Scientist: The target is the bleomycin resistance protein, with this sequence: MTVAFTPPVPILRVYDLDAARAFYLDYLGCTLDWEHRTGEQGPRYLQVSRGALVLHLSQHHGDGTPGTTVYVETRGVKDLHAELTAKDHPFLNPGLEHDEIGTCLTLVDPFGNHLRFNQP

The starting minibinder has this sequence: NNFKRYVLNVASIPASQERLLRGAARRLGPALRVAFDNEAGTITLEIDEGSPYVADVETDEKYNHVKIYRVDGDRRTLVEEFIWRRRPPGAAQ

Predicted starting complex, target first:
């Protein structure tokens, strides 16, 4: 048997589920795939996705690191920017940045996690 | 010996979701049985009615909502909660 990897799934720390749902589901347009907790006071753990983008959102102590950046190679980053700009939302308006690396849209969630969508 | 069975339509059964459910089965022991059918896109949960555990299973158009409680007298304590996306209409075609 040969070791085979699938694309990694980032685990991002979240501290407030309502804020996490507003950002990842309502703003970024992800779908909630599943959610779990053990016990009434237990931290929640969620999988959200949009197309091939799959993320885990975790309230568990020890998951994630403050200021984590997830790099996502993206096609249609200008369309994503237009989509997000058209939404009525309380989050910072992202800008498109153009340089020799590509055209990049960086989002910062309410918890300090960075999503960097770059079209090379 | 008397198990209440729930058959839940799910959009997918990735390994991480499977692992979470196996963890719950391990914690509840023989009171919870789980089975996965990737071709049918279903998860089957069986709760032993003779155990102190009860399940509250609600489904809507988009999600299965499963809460499992331990009952001790008139006290109910949540032990596991799952929300799993259901297969959208037409997605199985």
């Amino acid at each position: 048997m040969t070791v085979a990897f699938t694309p990694p799934v980032p685990i991002l720390r979240v501290y407030d589920l309502d804020a996490a749902r507003a950002f990842y589901l309502d703003y970024l347009g992800c779908t909630l795939d599943w959610e779990h907790r053990t016990g009434e006071q237990g931290p929640r753990y969620l999988q959200v996705s949009r197309g091939a983008l799959v993320l885990h959102l975790s309230q568990h102590h020890g998951d994630g690191t403050p200021g984590t950046t997830v790099y996502v190679e993206t096609r249609g980053v200008k369309d994503l920017h237009a989509e997000l700009t058209a939404k009525d939302h309380p989050f910072l308006n992202p800008g498109l940045e153009h340089d020799e690396i590509g055209t990049c849209l960086t989002l910062v969630d309410p918890f300090g996690n960075h999503l960097r969508f770059n079209q090379p | 010996n008397n198990f209440k069975r729930y058959v839940l339509n799910v959009a997918s059964i990735p390994a991480s979701q499977e692992r979470l459910l196996r963890g719950a089965a391990r914690r509840l022991g023989p009171a919870l049985r789980v089975a996965f059918d990737n071709e049918a896109g279903t998860i089957t949960l069986e709760i032993d009615e003779g155990s102190p555990y009860v399940a509250d299973v609600e489904t809507d158009e988009k999600y299965n909502h499963v809460k499992i409680y331990r009952v001790d007298g008139d006290r109910r304590t949540l032990v596991e909660e799952f929300i799993w996306r259901r297969r959208p209409p037409g997605a199985a075609q």

Colleague: All the structures and effects on binding here come from computer predictions, not from measurements.

Scientist: What does E80M, in strand 6 of the binder, do?

Colleague: It lowers predicted affinity relative to the starting design, which stays as the baseline. The glutamate hydrogen-bonds to the target's H36 and T38 and rests against T38, whereas methionine only grazes the target's R37. Other contacts go too: binder L20 with target W34, binder R27 with target T38, and the packing of binder E81 against target R37. This spot probably needs a hydrogen-bond acceptor, a role methionine fills poorly.

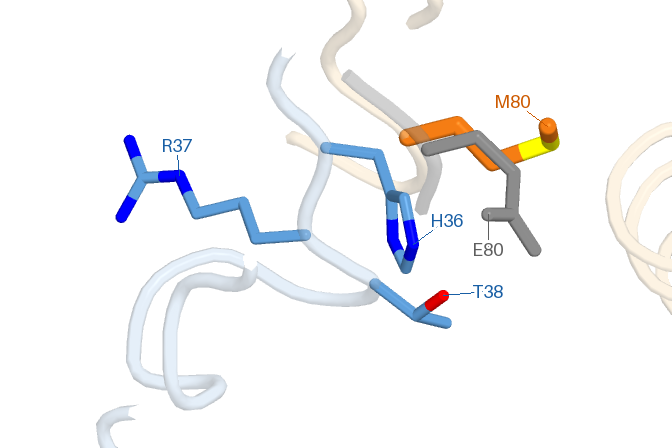
E80M is shown with the old side chain in gray, the new one in orange, and target residues H36, R37 and T38 in blue. Dashes in these pictures mark polar contacts in a single prediction; the text counts only contacts that most of the models share.

Scientist: How about Y63F, in the binder's strand 5?

Colleague: That variant ranks lower. Tyrosine lies against the target's L32 and hydrogen-bonds to its backbone. Phenylalanine keeps the packing but has no hydroxyl to make the bond, which suggests that the ring alone does only part of the job.

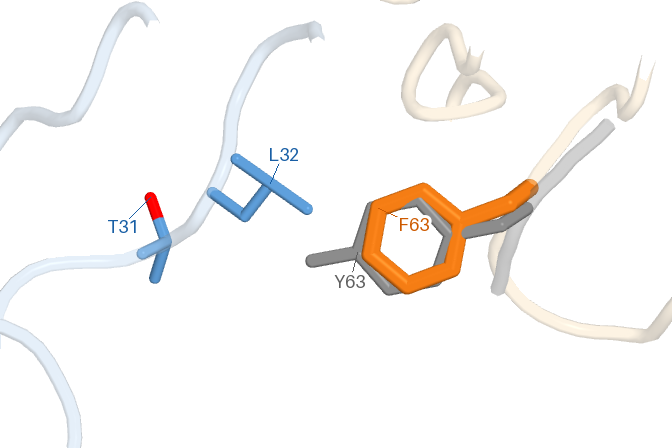
Y63F is shown beside target residues T31 and L32.

Scientist: And L78K, in strand 6?

Colleague: Predicted affinity is lower. Leucine nestles against the target's R37, G39 and E40, where a strand runs into a loop. Lysine keeps only E40, though it adds a backbone hydrogen bond there. The binder's R27 also loses its bond to target T38, and its E80 and E81 lose their packing against target T38 and R37, respectively. A positive charge may be unwelcome so near the target's arginine.

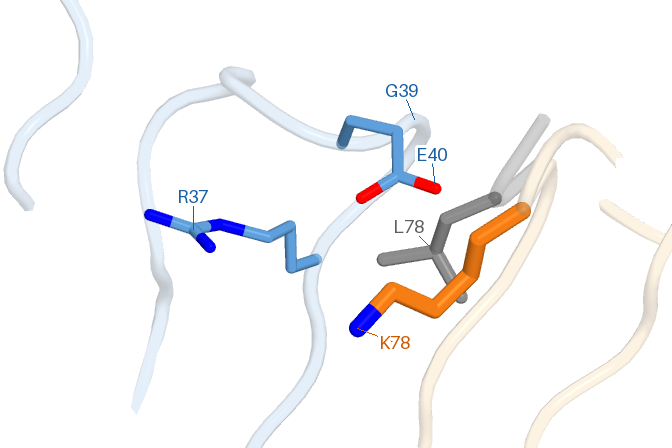
L78K appears with target residues R37, G39 and E40.

Scientist: What happens with R27L, in the binder's helix 1?

Colleague: It ranks about level with the baseline, so arginine stays. The hydrogen bond from binder R27 to target T38 gives way to a glancing touch from leucine, and binder L20 comes off target H36. The arginine's bond appears to be dispensable.

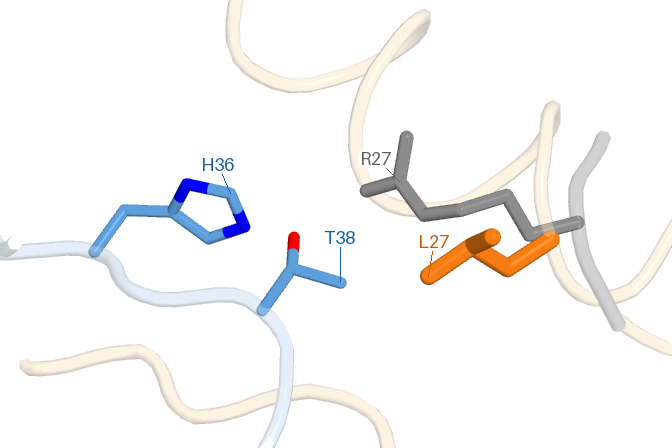
R27L is drawn with target residues H36 and T38.

Scientist: Back in strand 5, how does Y63L fare?

Colleague: It ranks lower than the baseline. Leucine cannot reproduce the tyrosine's hydrogen bond to the backbone of target L32, and it hardly reaches that residue at all. Being hydrophobic is apparently not enough at this position.

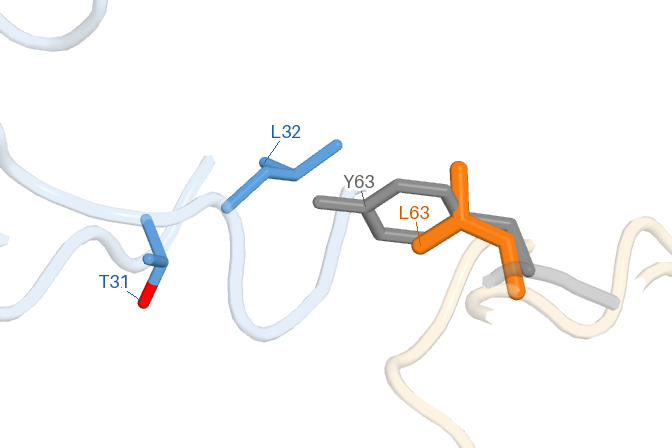
Y63L is shown with target residues T31 and L32.

Scientist: What about Q17L, in helix 1?

Colleague: Predicted affinity is higher, and this variant becomes the baseline. Both glutamine and leucine lie against the target's W34, but a nonpolar side chain is plausibly the better partner for the broad indole ring. Next door, the binder's S16 now touches W34 and hydrogen-bonds to the target's W34 and Q47, which may contribute. Meanwhile, target T38 loses its bond from binder R27 and its packing with binder E80.

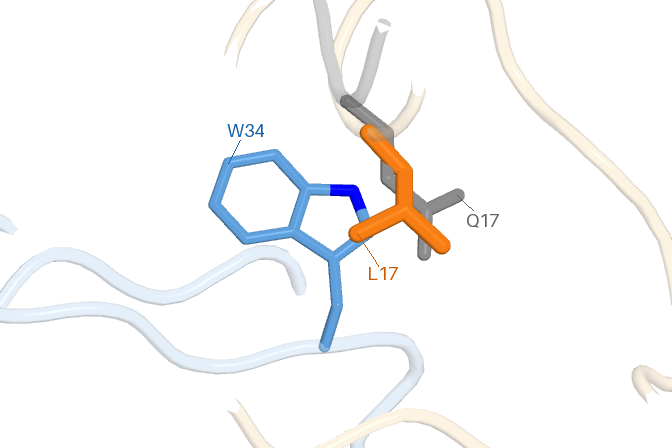
Q17L appears beside target residue W34.

Scientist: With L17 carried forward in the binder, what does Y63W do?

Colleague: It ranks far lower. Tryptophan still leans on the target's L32, but the hydrogen bond to that backbone is gone, as is the one from binder E80 to target T38. Like phenylalanine and leucine, it lacks the tyrosine hydroxyl. Its bulk may be an added problem, though the contacts alone don't explain so large a drop.

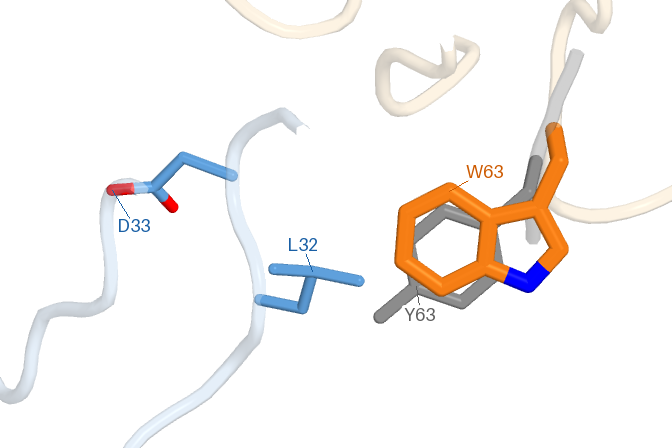
Y63W is drawn with target residues L32 and D33.

Scientist: And V79I, in strand 6?

Colleague: Predicted affinity is essentially unchanged, and valine stays. Either residue makes the same backbone-to-backbone hydrogen bond with the target's G39. That bond doesn't involve the side chain, which probably explains why a slightly larger one is tolerated.

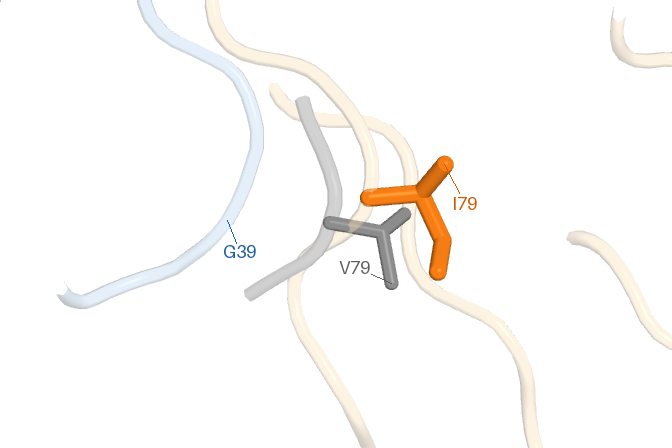
V79I is shown beside target residue G39.

Scientist: Further along that strand, how does F82H do?

Colleague: This swap ranks lower. Histidine sits against the target's H36 just as phenylalanine does, and binder L78 gains a backbone bond with target E40. However, binder Y63 loses its bond to target L32, binder E80 loses its bond to target T38, and binder R85 stops resting on target D33. A more polar ring may be a poorer fit for this packing site.

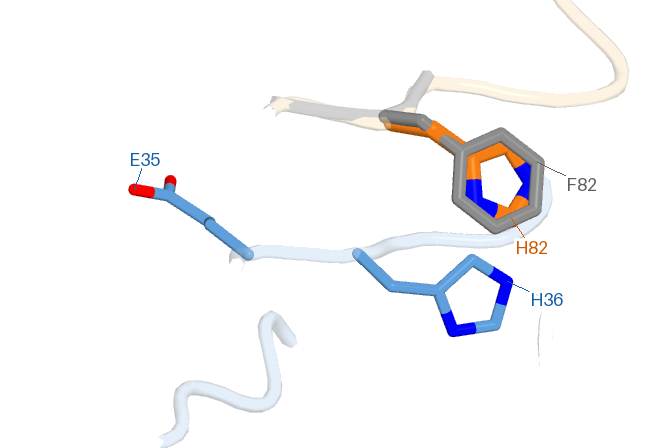
F82H appears with target residues E35 and H36.

Scientist: What is the effect of R27S, in helix 1?

Colleague: The ranking hardly moves, so the baseline keeps arginine. In this baseline, binder R27 only brushes the target's H36 and T38, and serine makes no lasting contact. As with leucine, the position seems to matter little. The bond from binder Y63 to target L32 also disappears without an evident cost, so that bond may not be the whole reason tyrosine is preferred.

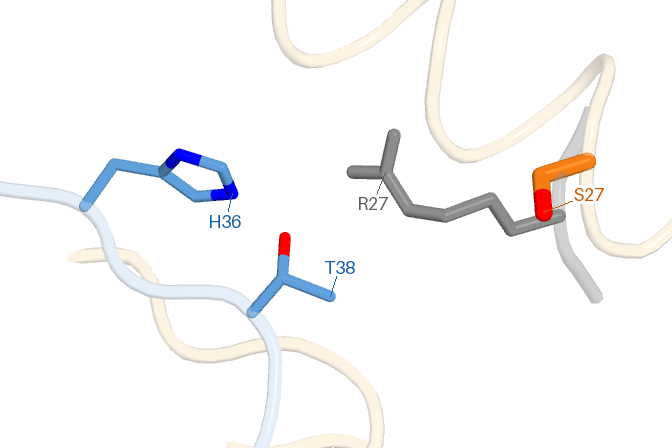
R27S is drawn with target residues H36 and T38.

Scientist: How does E80R, in strand 6, compare?

Colleague: Its predicted affinity is lower. The glutamate's hydrogen bonds to the target's H36 and T38 are replaced by faint contacts with its R37, T38 and G39. Binder Y63 also loses its bond to target L32, and binder R85 its packing against target D33. Neither arginine nor methionine is a good hydrogen-bond acceptor, so both results point to the carboxylate as the useful feature.

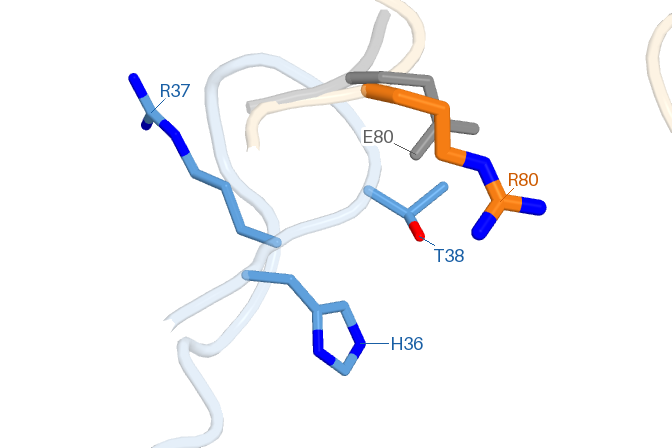
E80R is shown with target residues H36, R37 and T38.

Scientist: And W84R, on the same strand?

Colleague: Predicted affinity is much lower. In the baseline, the binder's W84 lies against the target's W34. Arginine trades that contact for a hydrogen bond to the backbone of target D33, and binder S16 loses its bonds to target W34 and Q47. The new polar bond seems a poor substitute for the meeting of large aromatic side chains.

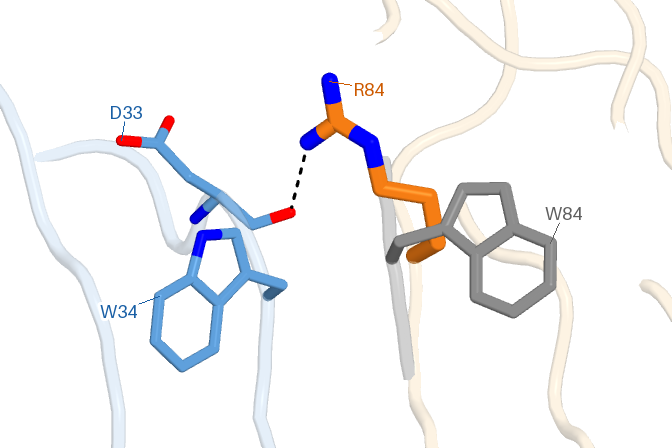
W84R appears beside target residues D33 and W34.

Scientist: What does E81W do, also in strand 6?

Colleague: The variant ranks lower. Tryptophan retains both the backbone pairing and the packing with the target's R37, but it cannot form the glutamate's salt bridges to the target's R37 and R44. Losing that charge pairing is the likely cause. The bonds from binder Y63 to target L32 and from binder E80 to target T38 go as well, along with the packing of binder R85 against target D33.

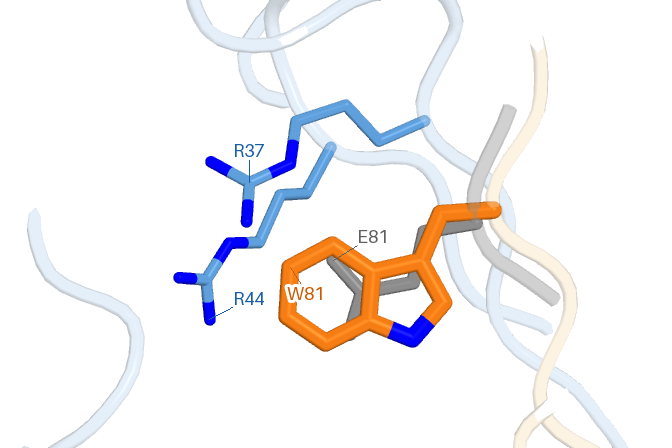
E81W is drawn with target residues R37 and R44.

Scientist: How about W84K?

Colleague: It ranks lower than the baseline. Lysine only skims the target's D33 and W34, so the tryptophan's close contact with W34 is lost, and binder S16 lets go of target W34 and Q47. Binder P14 now meets target W34, and binder R27 and E80 regain contacts with target T38, but these don't make up the difference. Together with the arginine result, this suggests that a long, charged chain cannot stand in for the ring.

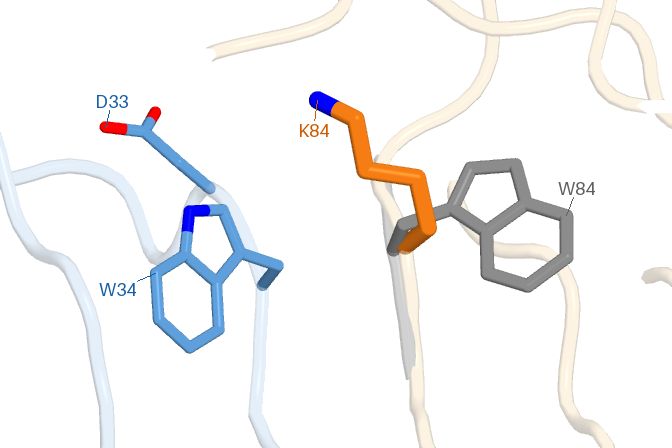
W84K is shown with target residues D33 and W34.

Scientist: And F82I, in the same strand?

Colleague: Predicted affinity stays about the same, and phenylalanine is kept. Isoleucine takes over the packing against the target's H36. Binder Y63, E80 and R85 lose the same contacts as in F82H, so those losses alone don't explain why histidine ranks lower. The position more likely prefers a nonpolar side chain, aromatic or not.

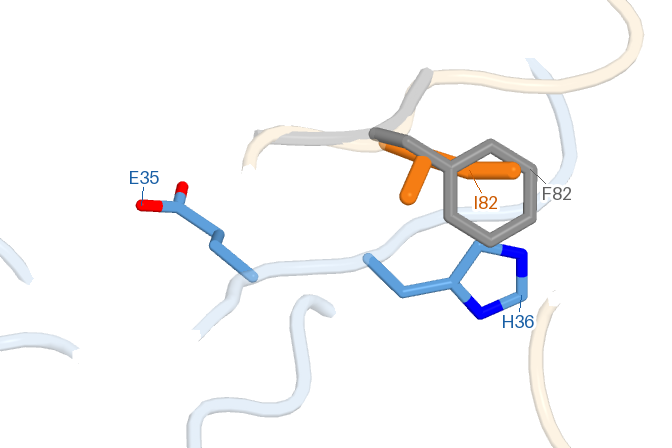
F82I appears with target residues E35 and H36.

Scientist: In helix 1, what happens with L17Y?

Colleague: That lowers predicted affinity, so leucine stays. Tyrosine still contacts the target's W34, and binder E80 regains its packing against target T38, but binder S16 loses its hold on target W34 and Q47. Leucine outranks both glutamine and tyrosine here, perhaps because a compact, nonpolar side chain fits the indole without displacing its neighbors.

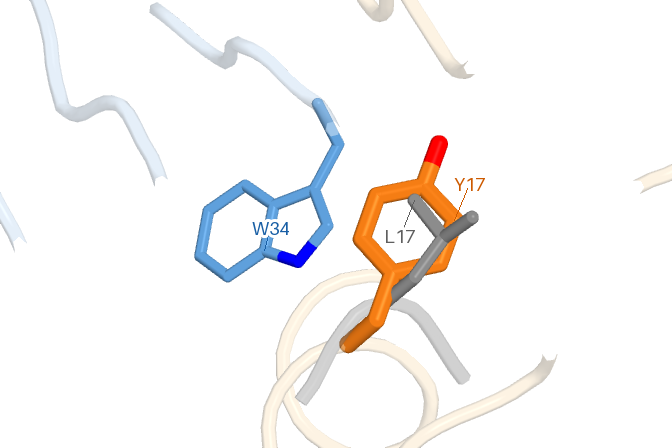
L17Y is drawn beside target residue W34.

Scientist: What about H65N, in the binder's strand 5?

Colleague: It ranks on a par with the baseline and isn't carried forward. Neither histidine nor asparagine makes a sustained contact with the target, which may explain the indifference. Elsewhere, binder L78 gains packing against target R37, binder E80 loses its bond to target T38, and binder W84 and R85 lose packing against target W34 and D33, respectively. A shift in modelled contacts need not shift the ranking.

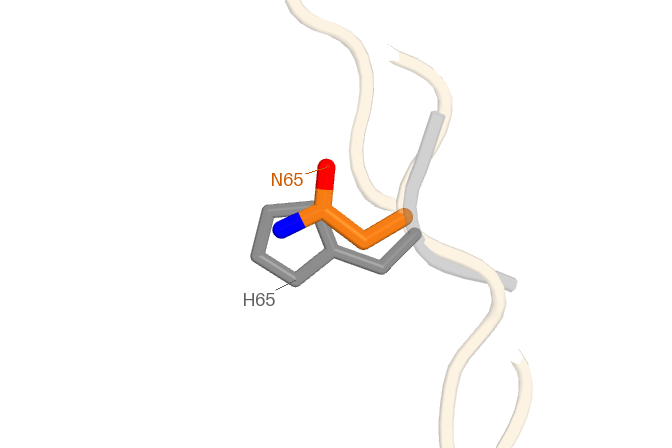
H65N is shown with no target residue near enough to be drawn.

Scientist: How does L20D, in helix 1, fare?

Colleague: It ranks higher and becomes the baseline. Aspartate keeps the leucine's contacts with the target's W34 and H36 and adds a hydrogen bond to H36. A carboxylate is a good acceptor for a histidine NH, so that bond plausibly accounts for the gain. Binder P14 also settles against target W34, while target T38 regains its bond from binder R27 and its packing with binder E80. Binder L78 leaves target G39, and binder S16 loses its bonds to target W34 and Q47, so those bonds don't appear essential.

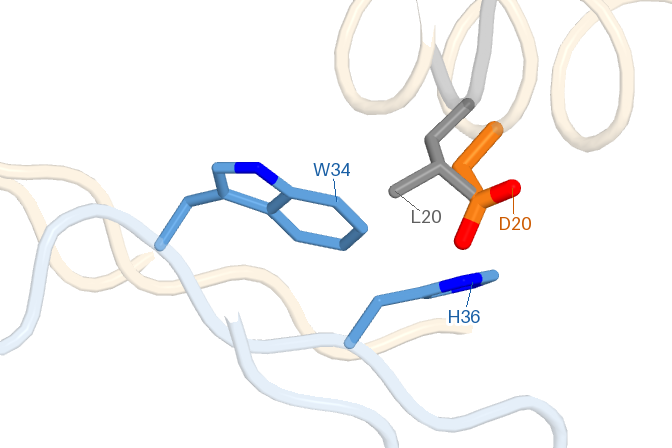
L20D appears with target residues W34 and H36.

Scientist: Which design is the best overall?

Colleague: The Q17L/L20D variant, which ranks far higher than the start and has a confidently predicted interface. Its sequence is: NNFKRYVLNVASIPASLERDLRGAARRLGPALRVAFDNEAGTITLEIDEGSPYVADVETDEKYNHVKIYRVDGDRRTLVEEFIWRRRPPGAAQ

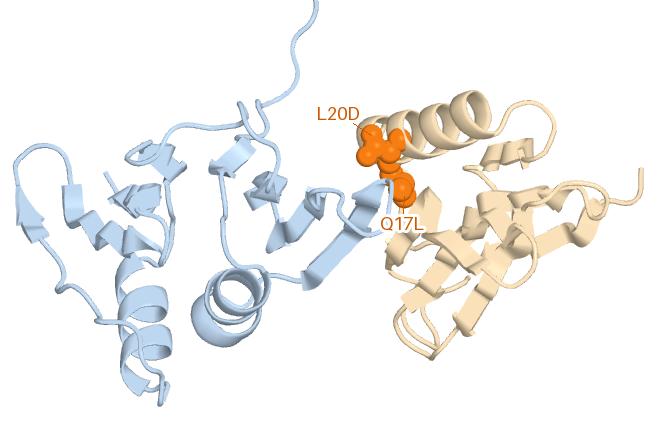
The whole final complex is shown with the target in pale blue, the binder in pale orange, and the Q17L/L20D side chains as orange spheres.

Scientist: So what does this target want from a binder?

Colleague: The predictions favor a binder strand that pairs with the target's backbone, here through binder V79, E81, I83 and R85 bonding to target G39, R37, E35 and D33. They also favor acidic side chains where the target offers donors or positive charge: binder D20 at target H36, binder E80 at target H36 and T38, and binder E81 at target R37 and R44.

Around the target's W34, they favor nonpolar packing from the binder's leucine at 17 and tryptophan at 84, with its P14, S16 and D20 alongside. Binder position 63 does best with tyrosine against target L32, position 78 with leucine by the target's loop, and position 82 with phenylalanine or isoleucine against target H36. Binder positions 27, 65 and 79 tolerate the swaps tried.

For predicted affinity, the things to avoid in the binder are positive charges at 78, 80 and 84, loss of the carboxylate at 80 or 81, histidine at 82, glutamine or tyrosine at 17, and replacing the tyrosine at 63, especially with tryptophan.